# Mutating a minibinder against a PilZ domain-containing protein

An arginine, long and positively charged, sits on one of the strands that form this binding site, among small polar and hydrophobic neighbours. The target is a PilZ domain-containing protein from Alphaproteobacteria, possibly just one domain of it, and the binder is a 75-residue minibinder.

Target sequence: MSEDERSAQRHRTLKSGKIVFNDGRSTFDCVIRNLSDTGAKLTVTSAFGVPHRFVLAMTDGRRLDCELAWHSETEIGVRFI

Starting binder: SMKAIVKYKGEELTVEDPAIVQAFVNLAEKGDFSLLSDRDKLFVTTAMADVGYTGDPNKVKFSFKDGNLIVEIID

Predicted complex (target, then binder):
């Protein structure tokens, strides 16, 4: 297997989701990009107010516990815990 | 189920996520990006940026092919 095949396990995907926190009382809509077994990139309208830990709720029913790894104004890198 | 195929300058993204597909359906039906919900606006602009387009989201032509929505960015 080449190095390119190892990086191909990170699927280029565009899926909808919600960032869920405050005991489920607060959500931000997001687009989930670069989803892997260990993390993802999320696109949001604004990263302002996103907590260090939250639940990523996907429309396929998956709910993933996340830790904020980095962010910009509109993008968030997450690590799954 | 219906997919959205987003095209710009030789780049192409196939969107299978139903909520993102619906955002493009809503754009086609309303005819004006400014009429979209904030969620649909995020979904449309993110998909367009994925194929390299960050301009006016109204610069699109819609058609159907093989049961899928074709979204051609024409700017």
């Amino acid at each position: 297997m080449s190095e390119d095949e190892r990086s191909a396990q990170r699927h280029r995907t565009l899926k909808s989701g919600k960032i869920v926190f405050n005991d489920g009382r607060s959500t931000f809509d997001c687009v989930i990009r670069n989803l892997s077994d260990t993390g993802a990139k999320l696109t949001v309208t604004s990263a302002f107010g996103v907590p260090h830990r939250f639940v990523l709720a996907m429309t396929d029913g998956r709910r993933l516990d996340c830790e904020l790894a980095w962010h910009s104004e509109t993008e968030i890198g997450v690590r799954f815990i | 189920s219906m997919k959205a195929i987003v095209k710009y300058k030789g780049e192409e993204l196939t969107v299978e996520d139903p909520a993102i597909v619906q955002a493009f359906v809503n754009l086609a039906e309303k005819g004006d990006f400014s009429l979209l919900s904030d969620r649909d606006k995020l979904f449309v602009t993110t998909a367009m940026a994925d194929v390299g387009y960050t301009g006016d989201p109204n610069k699109v032509k819609f058609s159907f092919k093989d049961g899928n929505l074709i979204v051609e960015i024409i700017d």

Every structure here, and every effect of a mutation, is inferred by computation rather than measured. Each variant is compared with the reference, the best design up to that point, which at first is the starting binder.

## L to I at position 42

I'm worried that L to I at position 42 might wreck binding. Should I be?

Yes, binding is predicted to worsen sharply. L42, on the binder's second helix, rests against the target's D29, C30, T43 and V44. With isoleucine, the binder cannot be placed on the target with confidence. The two side chains are similarly sized and hydrophobic, but isoleucine branches closer to the backbone, so shape probably matters here. The reference keeps L42.

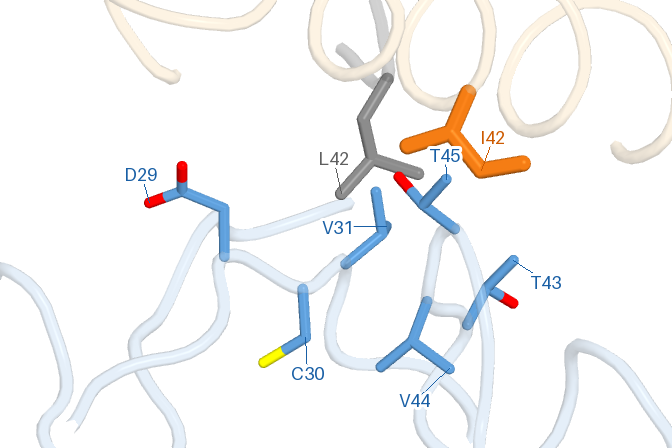
L to I at position 42 near the target's D29, C30, T43 and V44, with the old side chain gray, the new one orange and target residues blue. Here and below, any dashes link polar atoms that lie close in one sampled model; the text goes by what most predictions agree on, which may be fewer bonds.

## L to S at position 42

What's the verdict on L to S at position 42?

Unfavourable, with much weaker predicted binding. Again no reliable model of the complex emerges. Serine is small and polar, and presumably cannot cover the surface that leucine occupies between the target's C30 and V44. The mutation is dropped.

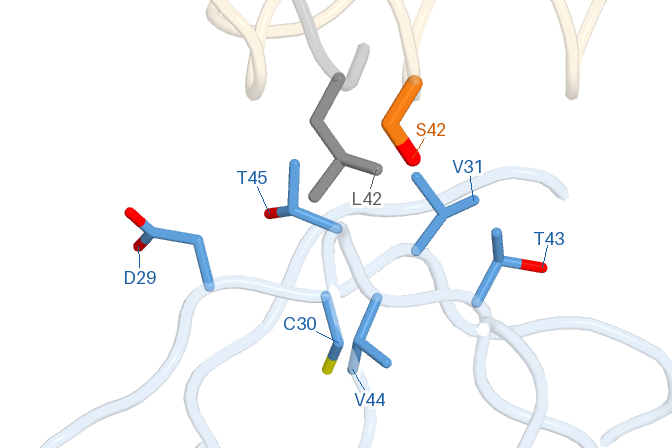
L to S at position 42, with the target's D29, C30, T43 and V44.

## V to T at position 21

Does V to T at position 21 cost us anything in binding to the target?

No, it is predicted to gain binding. Position 21 lies in the binder's first helix, and neither valine nor the similarly shaped, more polar threonine makes lasting contact with the target. Elsewhere, the binder's D50 gains a backbone hydrogen bond with the target's R12. A small shift in how the binder sits could be responsible, though the link is uncertain. This variant becomes the reference.

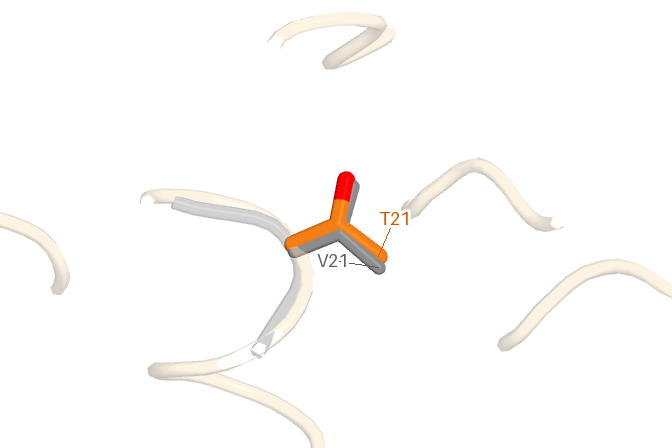
V to T at position 21, with the old binder laid onto the new pose and no target residue near enough to draw.

## L to F at position 42

What does L to F at position 42 do to the interaction with the target?

It loosens the modelled interaction greatly. Phenylalanine keeps leucine's neighbours and also reaches the target's V31 and T45, while the binder's R39 gains a salt bridge with the target's D29. These additions do not explain the loss. The rigid ring may fit less comfortably than leucine, and touching more of the target evidently need not help. L42 stays.

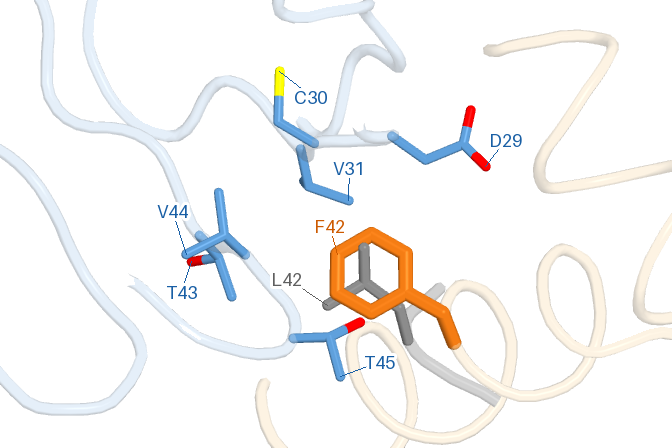
L to F at position 42, with the target's D29, C30, V31, T43, V44 and T45.

## A to D at position 49

Could you tell me whether A to D at position 49 improves this binder's affinity for the target?

Yes, predicted affinity improves. A49, on the binder's second helix, has no consistent contact with the target. Aspartate forms a salt bridge with the target's R33, which already pairs with the binder's D50, and the binder's T46 now leans on that arginine too. Extra negative charge beside a positive side chain is the likely benefit. D49 joins T21 in the reference.

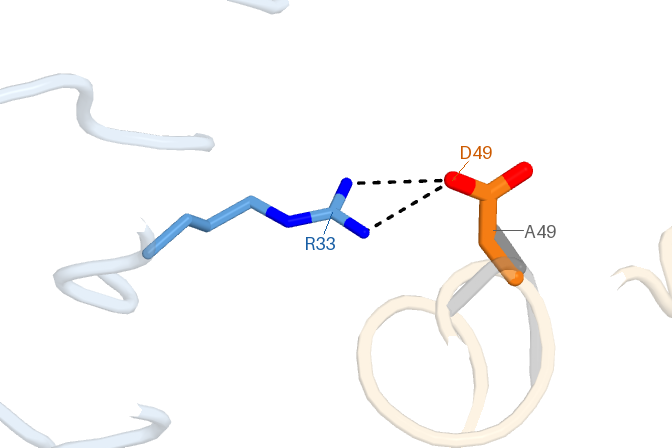
A to D at position 49, with the target's R33.

## A to S at position 19

Is A to S at position 19 a good idea or a bad idea for binding?

Neither, really: computed binding holds steady. In the binder's first helix, A19 only grazes the target's S16, and serine does the same. The added hydroxyl appears to find nothing useful to do at this edge of the interface, so the reference keeps alanine.

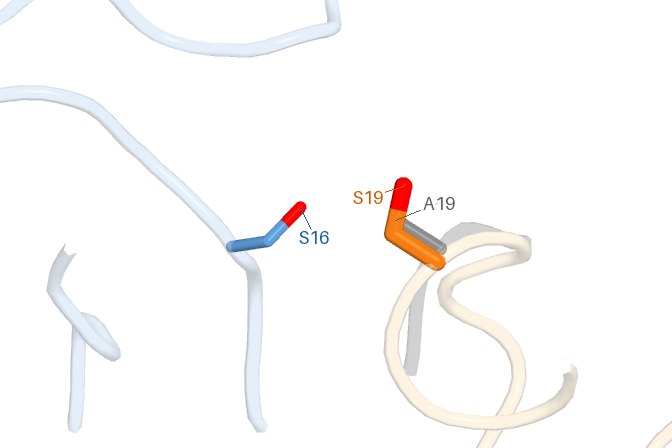
A to S at position 19, with the target's S16.

## D to N at position 17

Should I worry that D to N at position 17 might ruin binding?

Yes, a large drop in binding is predicted. D17, in a binder loop, lies against the target's K15 and S16 and hydrogen-bonds to S16, including its backbone. Asparagine retains a hydrogen bond to S16 but loses the backbone bond and the close packing. Replacing a carboxylate oxygen with an amide nitrogen removes both the charge and a hydrogen-bond acceptor, which may undo that arrangement. D17 is retained.

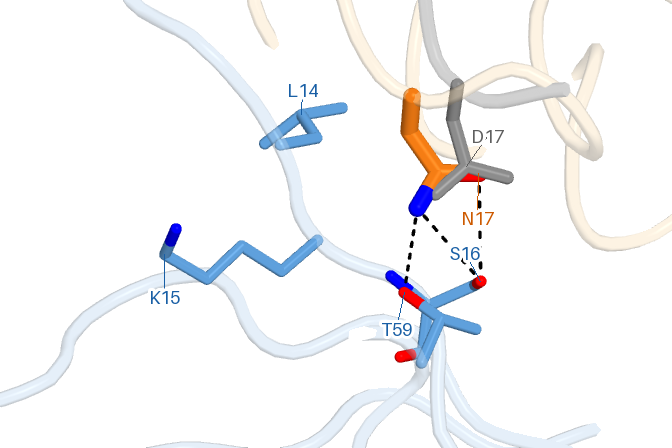
D to N at position 17, with the target's L14, K15, S16 and T59.

## D to E at position 17

What's the verdict on D to E at position 17?

Unfavourable: predicted binding is weaker. Glutamate keeps the charge, still lies against the target's K15 and S16, and hydrogen-bonds to S16 and now T59. However, the bond to the S16 backbone disappears, and the binder's I20 loses touch with K15. Both replacements give up that backbone bond, which suggests that aspartate's short reach matters along with its carboxylate. The reference is unchanged.

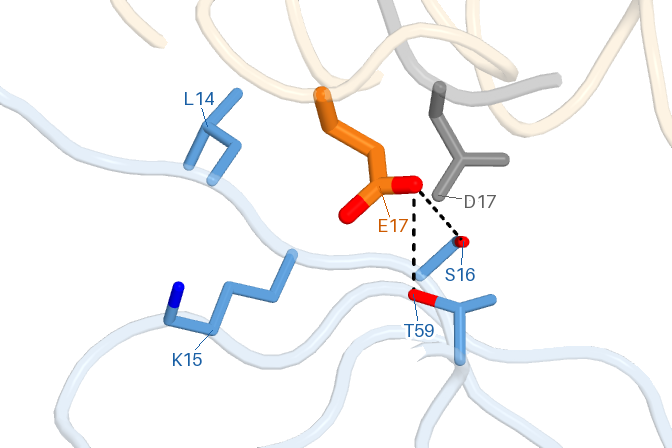
D to E at position 17, with the target's K15, S16 and T59.

## L to S at position 13

Does L to S at position 13 cost us any binding?

No cost is predicted; binding holds. L13, on the binder's second strand, touches the target's L14, and serine gives up that contact. This pairing of leucines therefore seems to contribute little. With nothing gained either, the mutation is not carried forward.

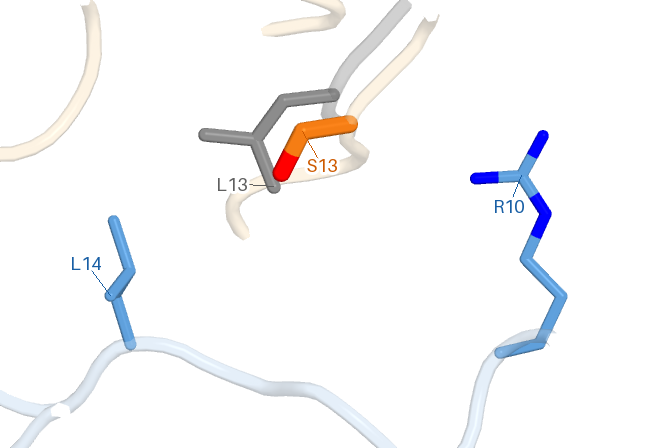
L to S at position 13, with the target's R10 and L14.

## F to Y at position 43

What does F to Y at position 43 of the binder do to the interaction?

Nothing notable; the modelled interaction holds. On the second helix, either ring sits against the target's S16 and V31, and in the variant the binder's I20 also meets S16. Tyrosine preserves the aromatic surface, and this partly polar spot apparently has room for its hydroxyl. The reference keeps F43.

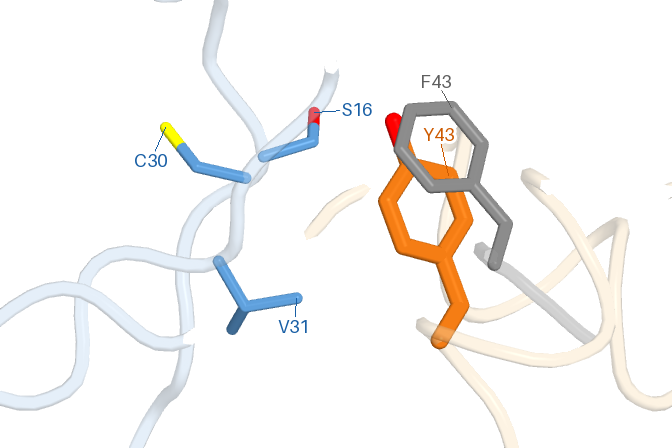
F to Y at position 43, with the target's S16, C30 and V31.

## L to Y at position 42

Would you tell me whether L to Y at position 42 improves affinity for the target?

No, predicted affinity drops steeply. Leucine's fit against the target's D29, C30, T43 and V44 gives way to a complex that cannot be modelled with confidence. Smaller, differently branched and aromatic side chains have all fared badly here, pointing to a patch that suits leucine's particular size and shape. L42 remains.

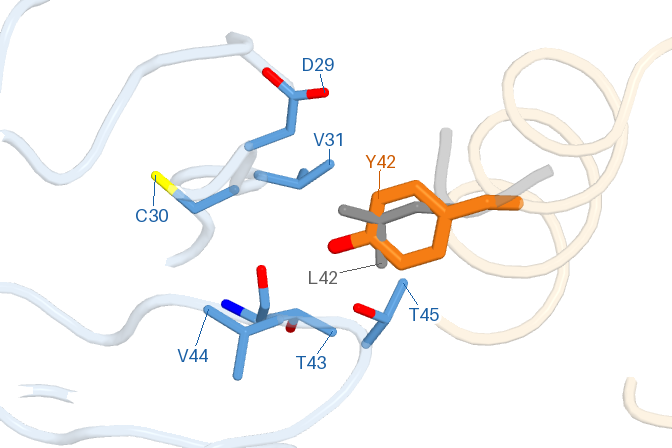
L to Y at position 42, with the target's D29, C30, T43 and V44.

## D to N at position 50

How about D to N at position 50: good idea or bad idea for binding?

Bad idea; computed binding falls a long way. In the reference, D50 on the second helix forms salt bridges with the target's R12 and R33 and touches L14. Asparagine keeps the L14 contact but loses the salt bridges. As the side chains are nearly the same size, the missing charge is the probable cause, and the binder's neighbouring D49 does not make up for it. D50 stays.

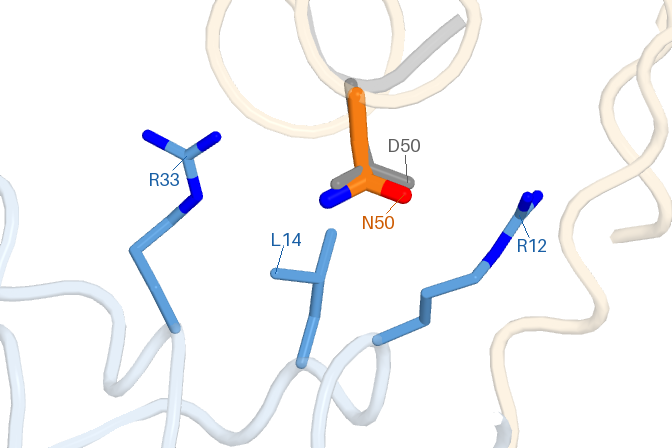
D to N at position 50, with the target's R12, L14 and R33.

## T to F at position 46

I'm concerned that T to F at position 46 could spoil binding. Should I be?

Yes, binding is expected to be far worse. T46 sits on the second helix in the middle of the interface, against the target's V31, R33 and T43. With phenylalanine, the binder has no dependable placement on the target. A large ring probably cannot fit where compact threonine lets the helix lie close. The variant is set aside.

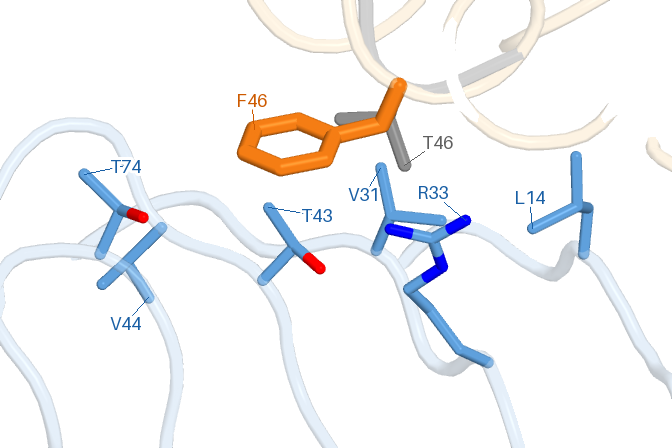
T to F at position 46, with the variant laid onto the earlier design's pose beside the target's V31, R33 and T43.

## A to R at position 28

What's the verdict on A to R at position 28?

Favourable: predicted binding improves. Neither alanine nor arginine at this position in the binder's first helix holds a contact with the target, so the contacts do not explain the gain. An effect on the binder's own fold or surface charge is possible but speculative. R28 joins T21 and D49 in the reference.

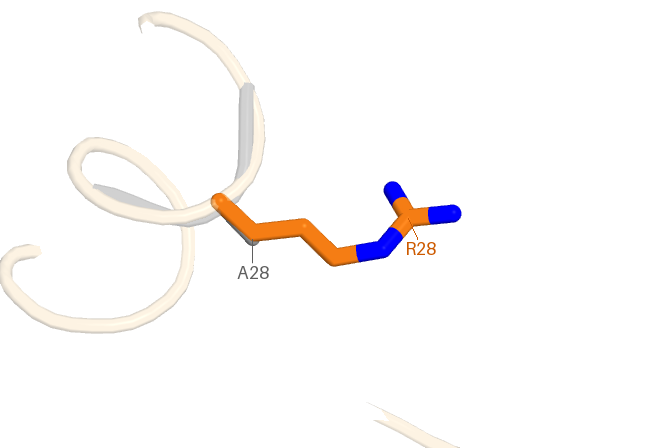
A to R at position 28, with the old binder laid onto the new pose and no target residue within drawing range.

## R to Y at position 39

Does R to Y at position 39 cost us anything in binding?

Yes, a great deal of predicted binding is lost. R39, on the binder's second helix, lies against the target's D29, and so does tyrosine, so contacts alone leave the result unexplained. Arginine's positive charge and flexibility may suit that acidic neighbour better than a neutral ring, even though the reference shows no steady salt bridge there. R39 is kept.

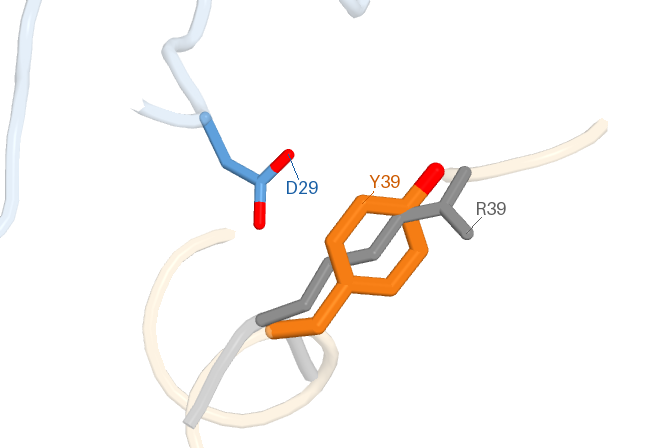
R to Y at position 39, with the target's D29.

## A to V at position 47

What does A to V at position 47 do to the interaction with the target?

Very little; the interaction is predicted to hold. A47, on the second helix, just brushes the target's L14. Valine makes no lasting contact despite being larger, and the binder's I20 also loses its contact with L14. As at position 13, packing around that target leucine seems to have some slack. The reference keeps A47.

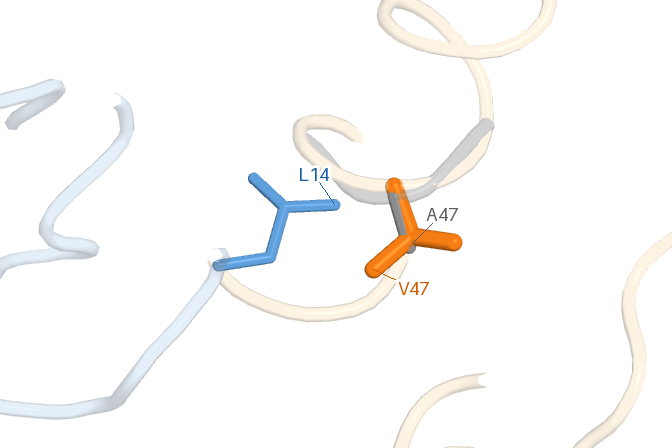
A to V at position 47, with the target's L14.

## The final design

The best design overall carries V to T at position 21, A to D at position 49 and A to R at position 28. It is predicted to bind far better than the starting binder, and its interface is modelled with confidence.

Final binder: SMKAIVKYKGEELTVEDPAITQAFVNLREKGDFSLLSDRDKLFVTTAMDDVGYTGDPNKVKFSFKDGNLIVEIID

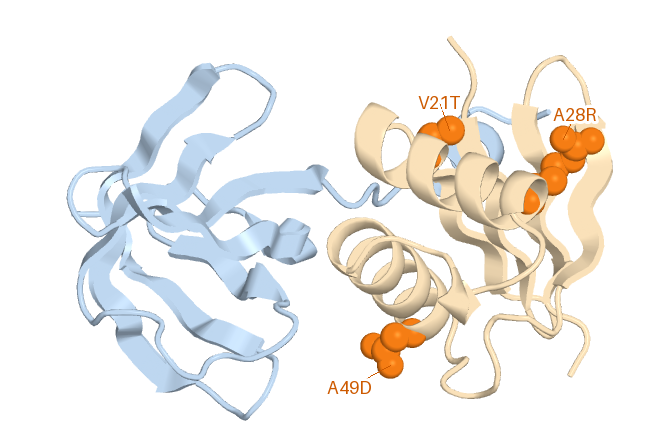
The whole final complex, with the target pale blue, the binder pale orange and the side chains that differ from the start as orange spheres.

## What does this target want from a binder?

The predictions favor a helix lying across the target's strands with matching charges at either end of the contact. Aspartates at binder positions 49 and 50 meet the target's R33, with D50 also reaching R12, while arginine at position 39 faces the target's D29. Between them, the preferred side chains are leucine at 42, phenylalanine or tyrosine at 43, and compact threonine at 46. Off the helix, aspartate at 17 is favored, probably for its hydrogen bond to the backbone of the target's S16.

The predictions argue against neutralizing the binder's D17 or D50, lengthening D17, reshaping L42, or putting rings at positions 39 and 46. Positions 13, 19 and 47 tolerate the mutations tried without benefiting from them. Threonine at 21 and arginine at 28 are also favored, although neither holds a contact with the target and the reasons remain uncertain.